Engineer: The target is a Ras-associating domain-containing protein from Ecdysozoa. The site combines exposed backbone with a helix face of small alanines and bulky rings. How does a 78-residue minibinder satisfy those polar groups while covering such uneven ground?

The target: MELKVYVDNLPRLISGINRRTTCQEVIYALAHATGKTGRFVLVEKWRTSERSLAPHDKPLELLLKWGEYAQDVQFVLRCLGEHRAPSRASDETNDVPGAGGSAF

The starting binder: QNYYSYFYPFGYSEDDSEILKRAAKIFKKVSNMSDEEFIELYKKIFEEFLKKYGLKISDFDYEKGAIRIKKRLIKLLQ

Modelled complex:
């Protein structure tokens, strides 16, 4: 079982995927292989719609739910980085890595 | 709740203080490694991860990825 995931607009193939494989495991494999660190999300795209997947979501189970539309579904690795979303100013000090307090 | 995964090559934790402790230990060890030594460590860890989950990925340049990670690890606690 293979999964195609776009990383920096290039398709990457991951083999050995099964129904229990999680998005987090896919992300770890891809981030490790490309030397990236930080925060990542796997994005599910169909036509102009996109949906961010949770770490425990299972890509093959999601494809099964798409049914006949699954062939047009794309997965994209999106790097959120360690930077905050830019608003306007560049220099900011408001948030240290330990202050995030999310994911619980 | 969280829709992202936090990747750090030597571990995973949702606790930022735990990540910092691991980074501090890794920084001291990594700062004493040559690039060649680090590349081999990075590859070994990646291969162990892939085996654990039965995954395979091809077409990657481990050396560039490992060096990029080494630089980030050294910078993280400086």
């Amino acid at each position: 079982m293979e999964l195609k995931v776009y990383v920096d607009n290039l398709p990457r193939l991951i083999s050995g995927i099964n129904r229990r494989t999680t998005c987090q495991e896919v992300i770890y494999a891809l981030a490790h292989a490309t030397g990236k660190t930080g925060r990542f999300v796997l994005v599910e795209k169909w036509r102009t719609s996109e949906r961010s997947l949770a770490p425990h979501d299972k890509p093959l189970e999601l494809l099964l739910k798409w049914g006949e539309y699954a062939q047009d579904v794309q997965f994209v690795l999106r790097c959120l980085g360690e930077h905050r979303a830019p608003s306007r100013a560049s220099d900011e000090t408001n948030d240290v890595p330990g202050a995030g307090g999310s994911a619980f | 709740q969280n829709y992202y995964s936090y990747f750090y090559p030597f571990g995973y934790s949702e606790d930022d203080s735990e990540i910092l402790k691991r980074a501090a230990k890794i920084f001291k060890k990594v700062s004493n490694m040559s690039d060649e030594e680090f590349i081999e460590l990075y590859k070994k860890i990646f291969e162990e991860f892939l085996k654990k989950y039965g995954l395979k990925i091809s077409d990657f340049d481990y050396e560039k990825g490992a060096i990029r990670i080494k630089k980030r690890l050294i910078k993280l606690l400086q």

Analyst: It pairs a strand with target Gly38 and Phe40, and lays its second helix and the following loop across the Tyr28 to Ala33 face. All structures and outcomes here are computed, with no experimental check.

Engineer: The first trial makes binder swaps E14Q, L55V and I57T. Glu14 has no stable contact, Leu55 touches target Ile14 and Ile17, and Ile57 covers target Ile14, Ala29, Leu30 and Ala33.

Analyst: Predicted binding is far weaker, with no reliable placement. Shortening one loop anchor and making another polar probably undermines this hydrophobic patch.

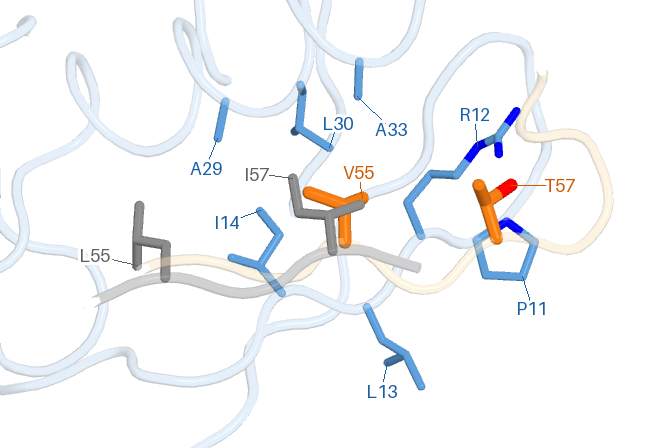
L55V and I57T, overlaid on the earlier pose near target Ile14 and Ala29, with old side chains gray, new ones orange and target residues blue. Throughout, dashed lines are the polar contacts of just the one model drawn; the text goes by what most predictions agree on, which may be fewer bonds.

Engineer: What about F46R with R68Y? Phe46 covers target Ala29, His32 and Ala33, while Arg68 sits near the like-charged target Lys36.

Analyst: The pair greatly underperforms in silico, and no dependable pose emerges. Burying a charge against alanines plausibly outweighs any relief from repulsion.

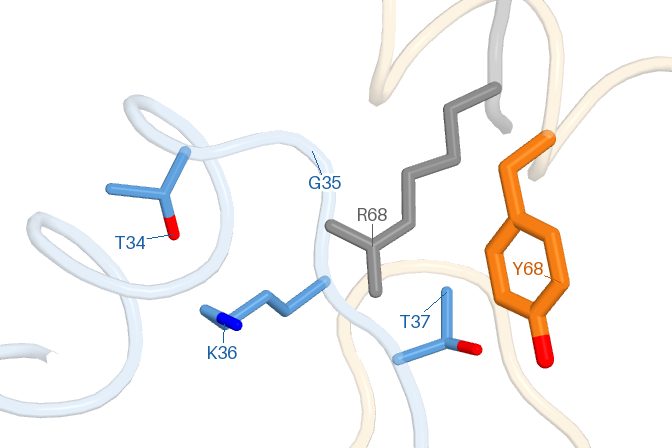
R68Y, overlaid on the earlier pose near target Gly35 and Lys36.

Engineer: And L55A with F60N? Leu55 meets the target's two isoleucines, and Phe60 rests on its Ala33.

Analyst: Predicted affinity is much lower, and the binding mode is uncertain. Both swaps strip nonpolar surface from the loop, so either could be responsible.

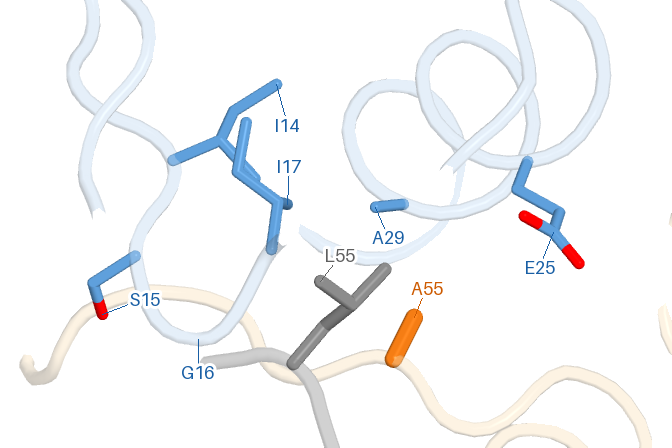
L55A beside target Ile14 and Ile17.

Engineer: Next come F7Y, G54E and K56L. Phe7 nestles among target Tyr28, Ala31, His32 and Phe40. Gly54 grazes target Ser15 and Gly16, and Lys56 pairs its backbone with Ser15.

Analyst: The set is predicted to be strongly deleterious, leaving no trustworthy pose. The added hydroxyl may fit poorly, or the loop may need glycine's flexibility.

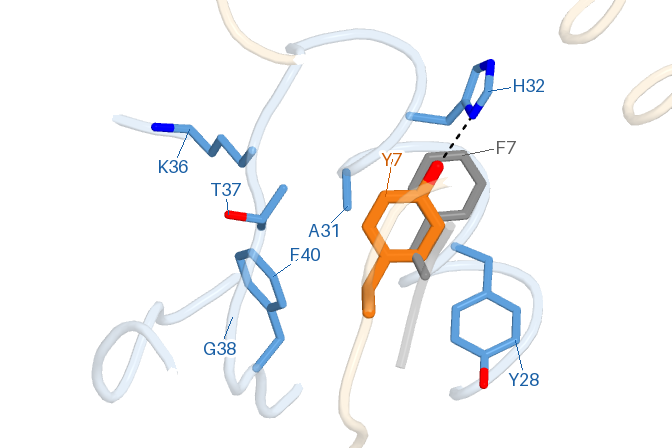
F7Y among target Tyr28, Ala31, His32 and Phe40.

Engineer: Take F7M, Y12L and L55R. Phe7 and Tyr12 both touch target Tyr28, and Leu55 lies on the isoleucine patch.

Analyst: This is expected to be a far weaker binder, without a settled placement. Losing aromatic packing and charging a greasy patch are both plausible costs. The starting design remains the current lead.

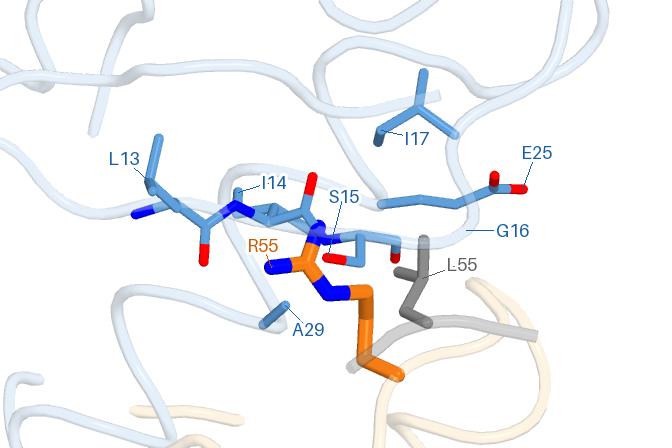
L55R, overlaid on the earlier pose near target Ile14 and Ile17.

Engineer: How do Y8S, Y53K and I69A fare? Tyr8 has no lasting contact, Tyr53 leans on target Glu25, and Ile69 on target Gly35 and Thr37.

Analyst: They outperform in silico, and all carry into the current lead. Lys53 forms a salt bridge with Glu25, Ser8 hydrogen-bonds to target His32, and Ala69 only brushes Gly35. The pose also shifts, with binder Tyr6 taking Phe7's pocket. Charge pairing may help, but no swap is isolated.

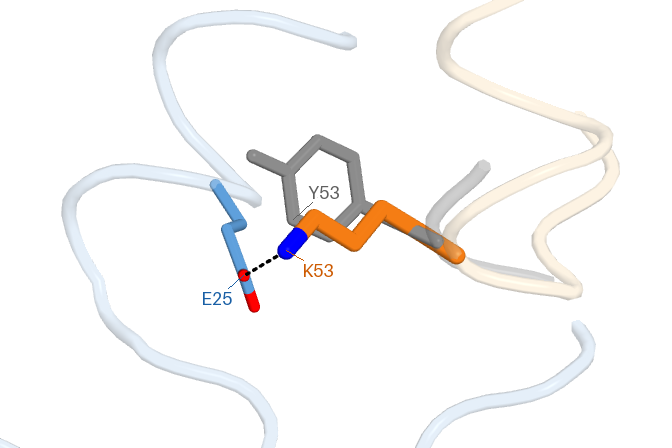
Y53K beside target Glu25.

Engineer: On that design, consider N2L, S5R and Y42Q. Asn2 touches target Leu53 and Ala54, Ser5 skims target Gly38, Arg39 and His83, and Tyr42 packs and hydrogen-bonds with target His32.

Analyst: Predicted binding falls sharply, and no credible pose remains. Arg5 could repel Arg39, while glutamine cannot reproduce a ring's packing against His32.

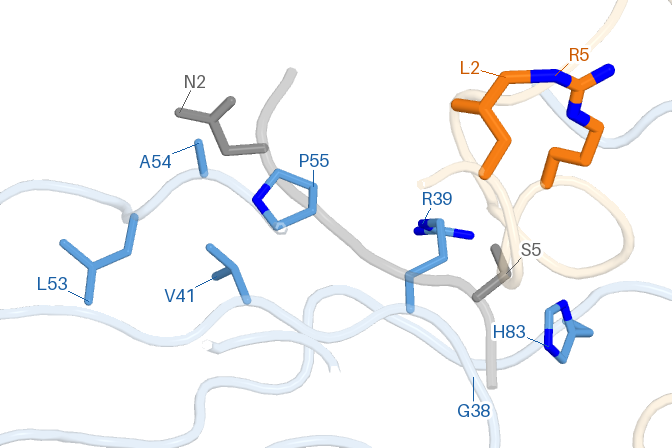
N2L and S5R, overlaid on the earlier pose near target Arg39, Leu53 and Ala54.

Engineer: What of F46Y and F49V? Phe46 covers target Ala29, His32 and Ala33, and Phe49 spans target Glu25, Tyr28 and Ala29.

Analyst: Predicted affinity is lower. Tyr46 keeps those neighbors and adds a hydrogen bond to Ala29's backbone, but Val49 loses touch and the pose shifts. Valine is probably too short.

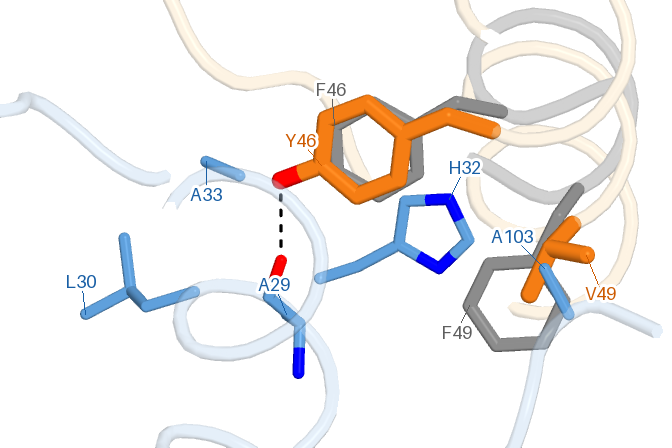
F46Y and F49V near target Ala29 and His32, with the old binder overlaid on the new pose.

Engineer: Now Y6F, Y12M and L76A. Tyr6 fills the pocket and hydrogen-bonds to target His32. Tyr12 bonds to target Gln24 and touches Tyr28, and Leu76 meets target His83.

Analyst: The variant underperforms badly in silico and cannot be placed reliably. Removing the tyrosine hydroxyls and trimming the leucine may each contribute.

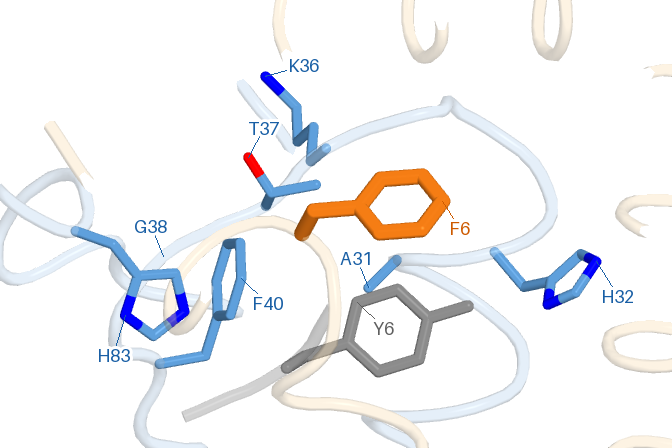
Y6F, overlaid on the earlier pose near target Ala31, His32 and Phe40.

Engineer: And S5D, F46L and K53N? Ser5 lies lightly against target Arg39, Phe46 covers the helix face, and Lys53 pairs with target Glu25.

Analyst: Together they are predicted to be deleterious. Asp5 gains a salt bridge with Arg39 and Leu46 keeps the same neighbors, but Asn53 hardly reaches Glu25. The lost charge pair or the smaller side chain at 46 may outweigh the gain.

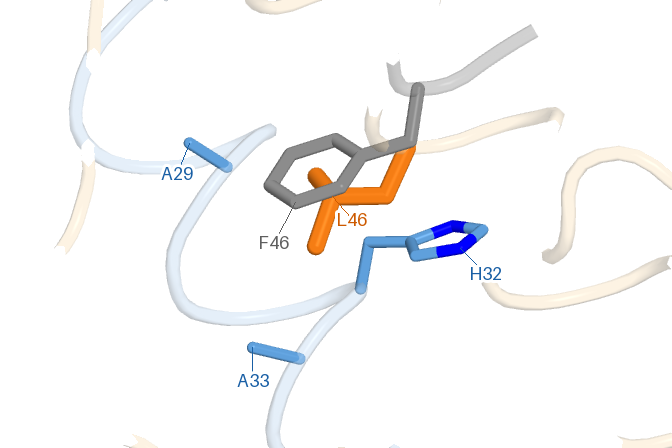
F46L against target Ala29, His32 and Ala33.

Engineer: Consider F7Y with I57H. Phe7 now rests on target Thr37, and Ile57 on target Ile14, Ala29 and Ala33.

Analyst: Predicted binding is much weaker, with the pose unresolved. Histidine, like threonine earlier, may be too polar at 57, though Tyr7 also appears in another weakened variant.

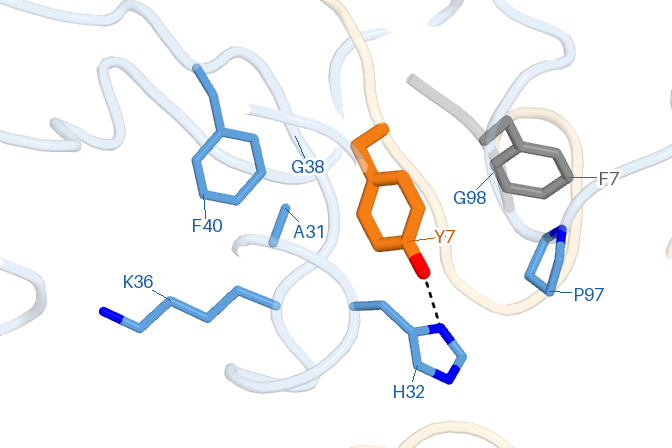
F7Y near target Ala31, His32 and Phe40.

Engineer: What happens with S8P and G65S? Ser8 hydrogen-bonds to target His32, and Gly65 just brushes target Thr34 and Gly35.

Analyst: This is expected to be a far stronger binder, and it becomes the current lead. Pro8 settles against target Tyr28, Ala31, His32 and Lys36, while binder Tyr6 reaches target Gln24. Ser65 touches Thr34 and hydrogen-bonds to the backbone of target Ala33. Proline may fill the hollow and stiffen the turn, while serine caps the target helix's end. Their shares cannot be separated.

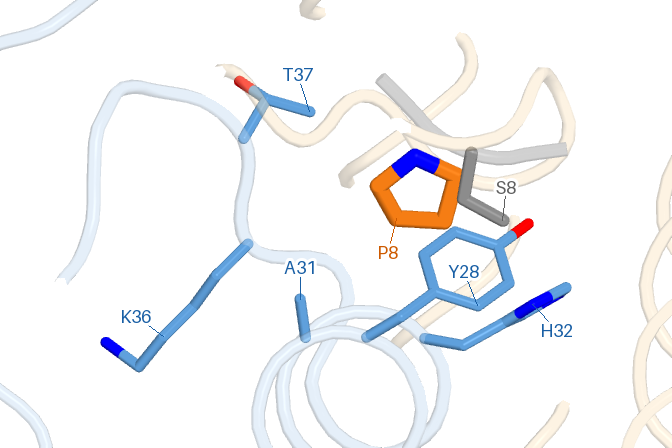
S8P among target Tyr28, Ala31, His32 and Lys36.

Engineer: From there, take S5E and L20K. Ser5 now hydrogen-bonds to target His83, which Leu20 also touches.

Analyst: The pair underperforms in silico. Glu5 forms a salt bridge with target Arg39, but Lys20 has no stable partner, and binder Phe7 and Leu76 lose His83. Disrupting that cluster probably costs more than the bridge returns.

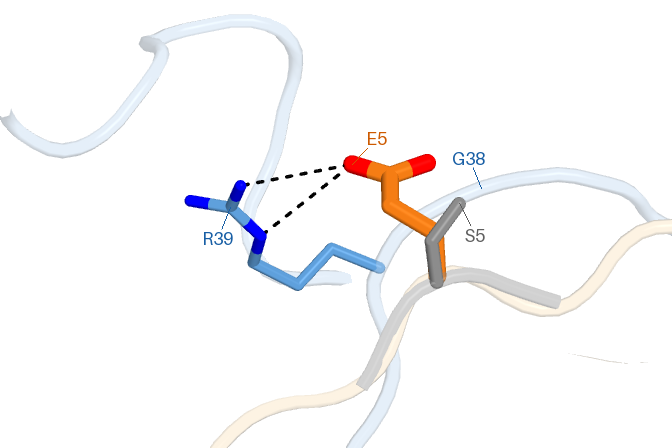
S5E near target Gly38 and Arg39, with the old binder overlaid on the new pose.

Engineer: And F49E with F60L? Phe49 spans target Glu25, Tyr28 and Ala29, and Phe60 sits on target Ala33.

Analyst: Predicted affinity is far lower. Leu60 still reaches Ala33, but Glu49 makes no lasting contact. It probably suffers from both the missing ring and repulsion by Glu25.

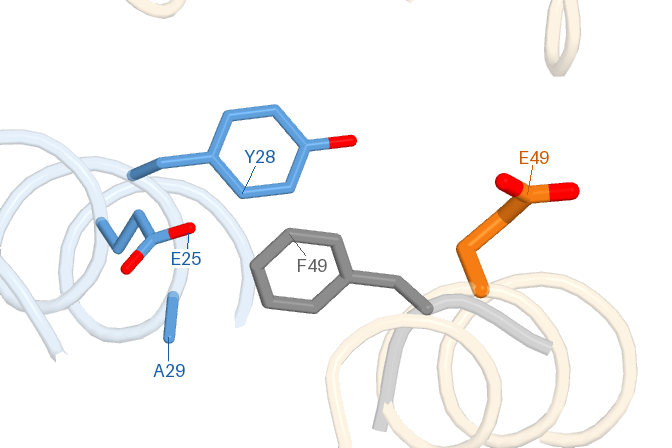
F49E beside target Glu25, Tyr28 and Ala29.

Engineer: How about L20F, F49L and L50F? Leu20 touches target His83, Phe49 spans Glu25, Tyr28 and Ala29, and Leu50 grazes Ala29.

Analyst: These are predicted to be highly deleterious. Phe20 moves to target Pro86, and Leu49 keeps only Tyr28. Phe50 reaches target Tyr28, Ala29 and His32, while binder Phe46 loses Ala29 and Ala33. The new ring seems to displace existing packing.

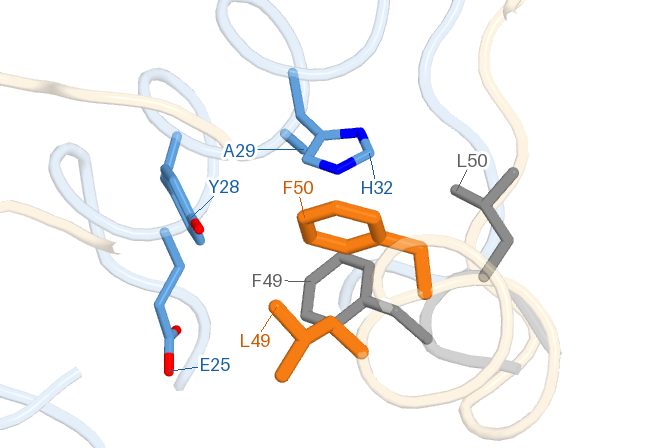
L50F and F49L near target Tyr28, Ala29 and His32.

Engineer: Then Y4K, F7V and L20F? Tyr4 touches target Pro55 and hydrogen-bonds to target His56. Phe7 meets target Thr37 and His83, and Leu20 also meets His83.

Analyst: Predicted binding is far weaker. The pose shifts, putting Val7 in the pocket Phe7 originally held and Phe20 against target His32, while Lys4 scarcely reaches Arg39 or Pro55. The aromatics may be needed to hold the strand in register.

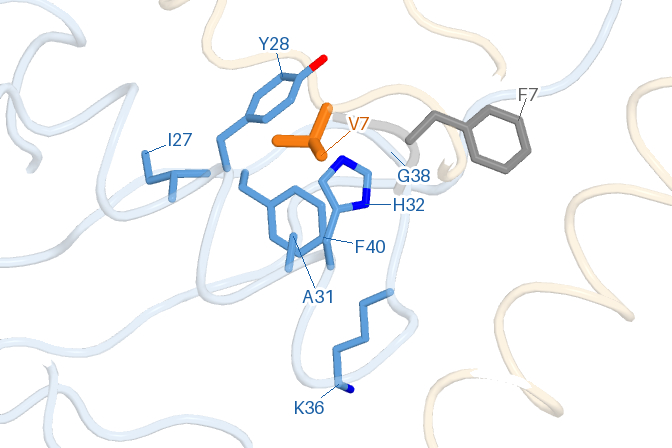
F7V near target Tyr28, His32 and Phe40, with the old binder overlaid on the new pose.

Engineer: Which design comes out best overall?

Analyst: The one carrying S8P and G65S on top of Y53K and I69A. It far outperforms the start in silico, with a confidently predicted interface.

Its sequence: QNYYSYFPPFGYSEDDSEILKRAAKIFKKVSNMSDEEFIELYKKIFEEFLKKKGLKISDFDYEKSAIRAKKRLIKLLQ

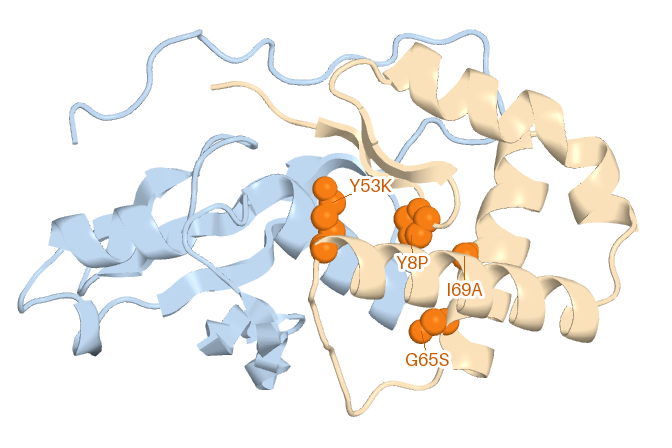
The final complex, with the target pale blue, the binder pale orange and side chains changed from the start as orange spheres.

Engineer: So what does this target want from a binder?

Analyst: The predictions favor hydrophobic coverage of its helix face, using binder Tyr42, Phe46 and Phe49, with Leu55, Ile57 and Phe60 extending the patch. They favor an aromatic strand, with Tyr6 pairing to target Gly38, Pro8 against target Ala31 and His32, and Phe7, Leu20 and Leu76 around target His83. At the rim, binder Lys53 complements target Glu25, and Ser65 bonds to exposed backbone.

They disfavor shrinking these nonpolar anchors or making them polar, crowding Phe46, and trading established contacts for a salt bridge to target Arg39. Since every trial combines swaps, these preferences for individual positions remain inferences.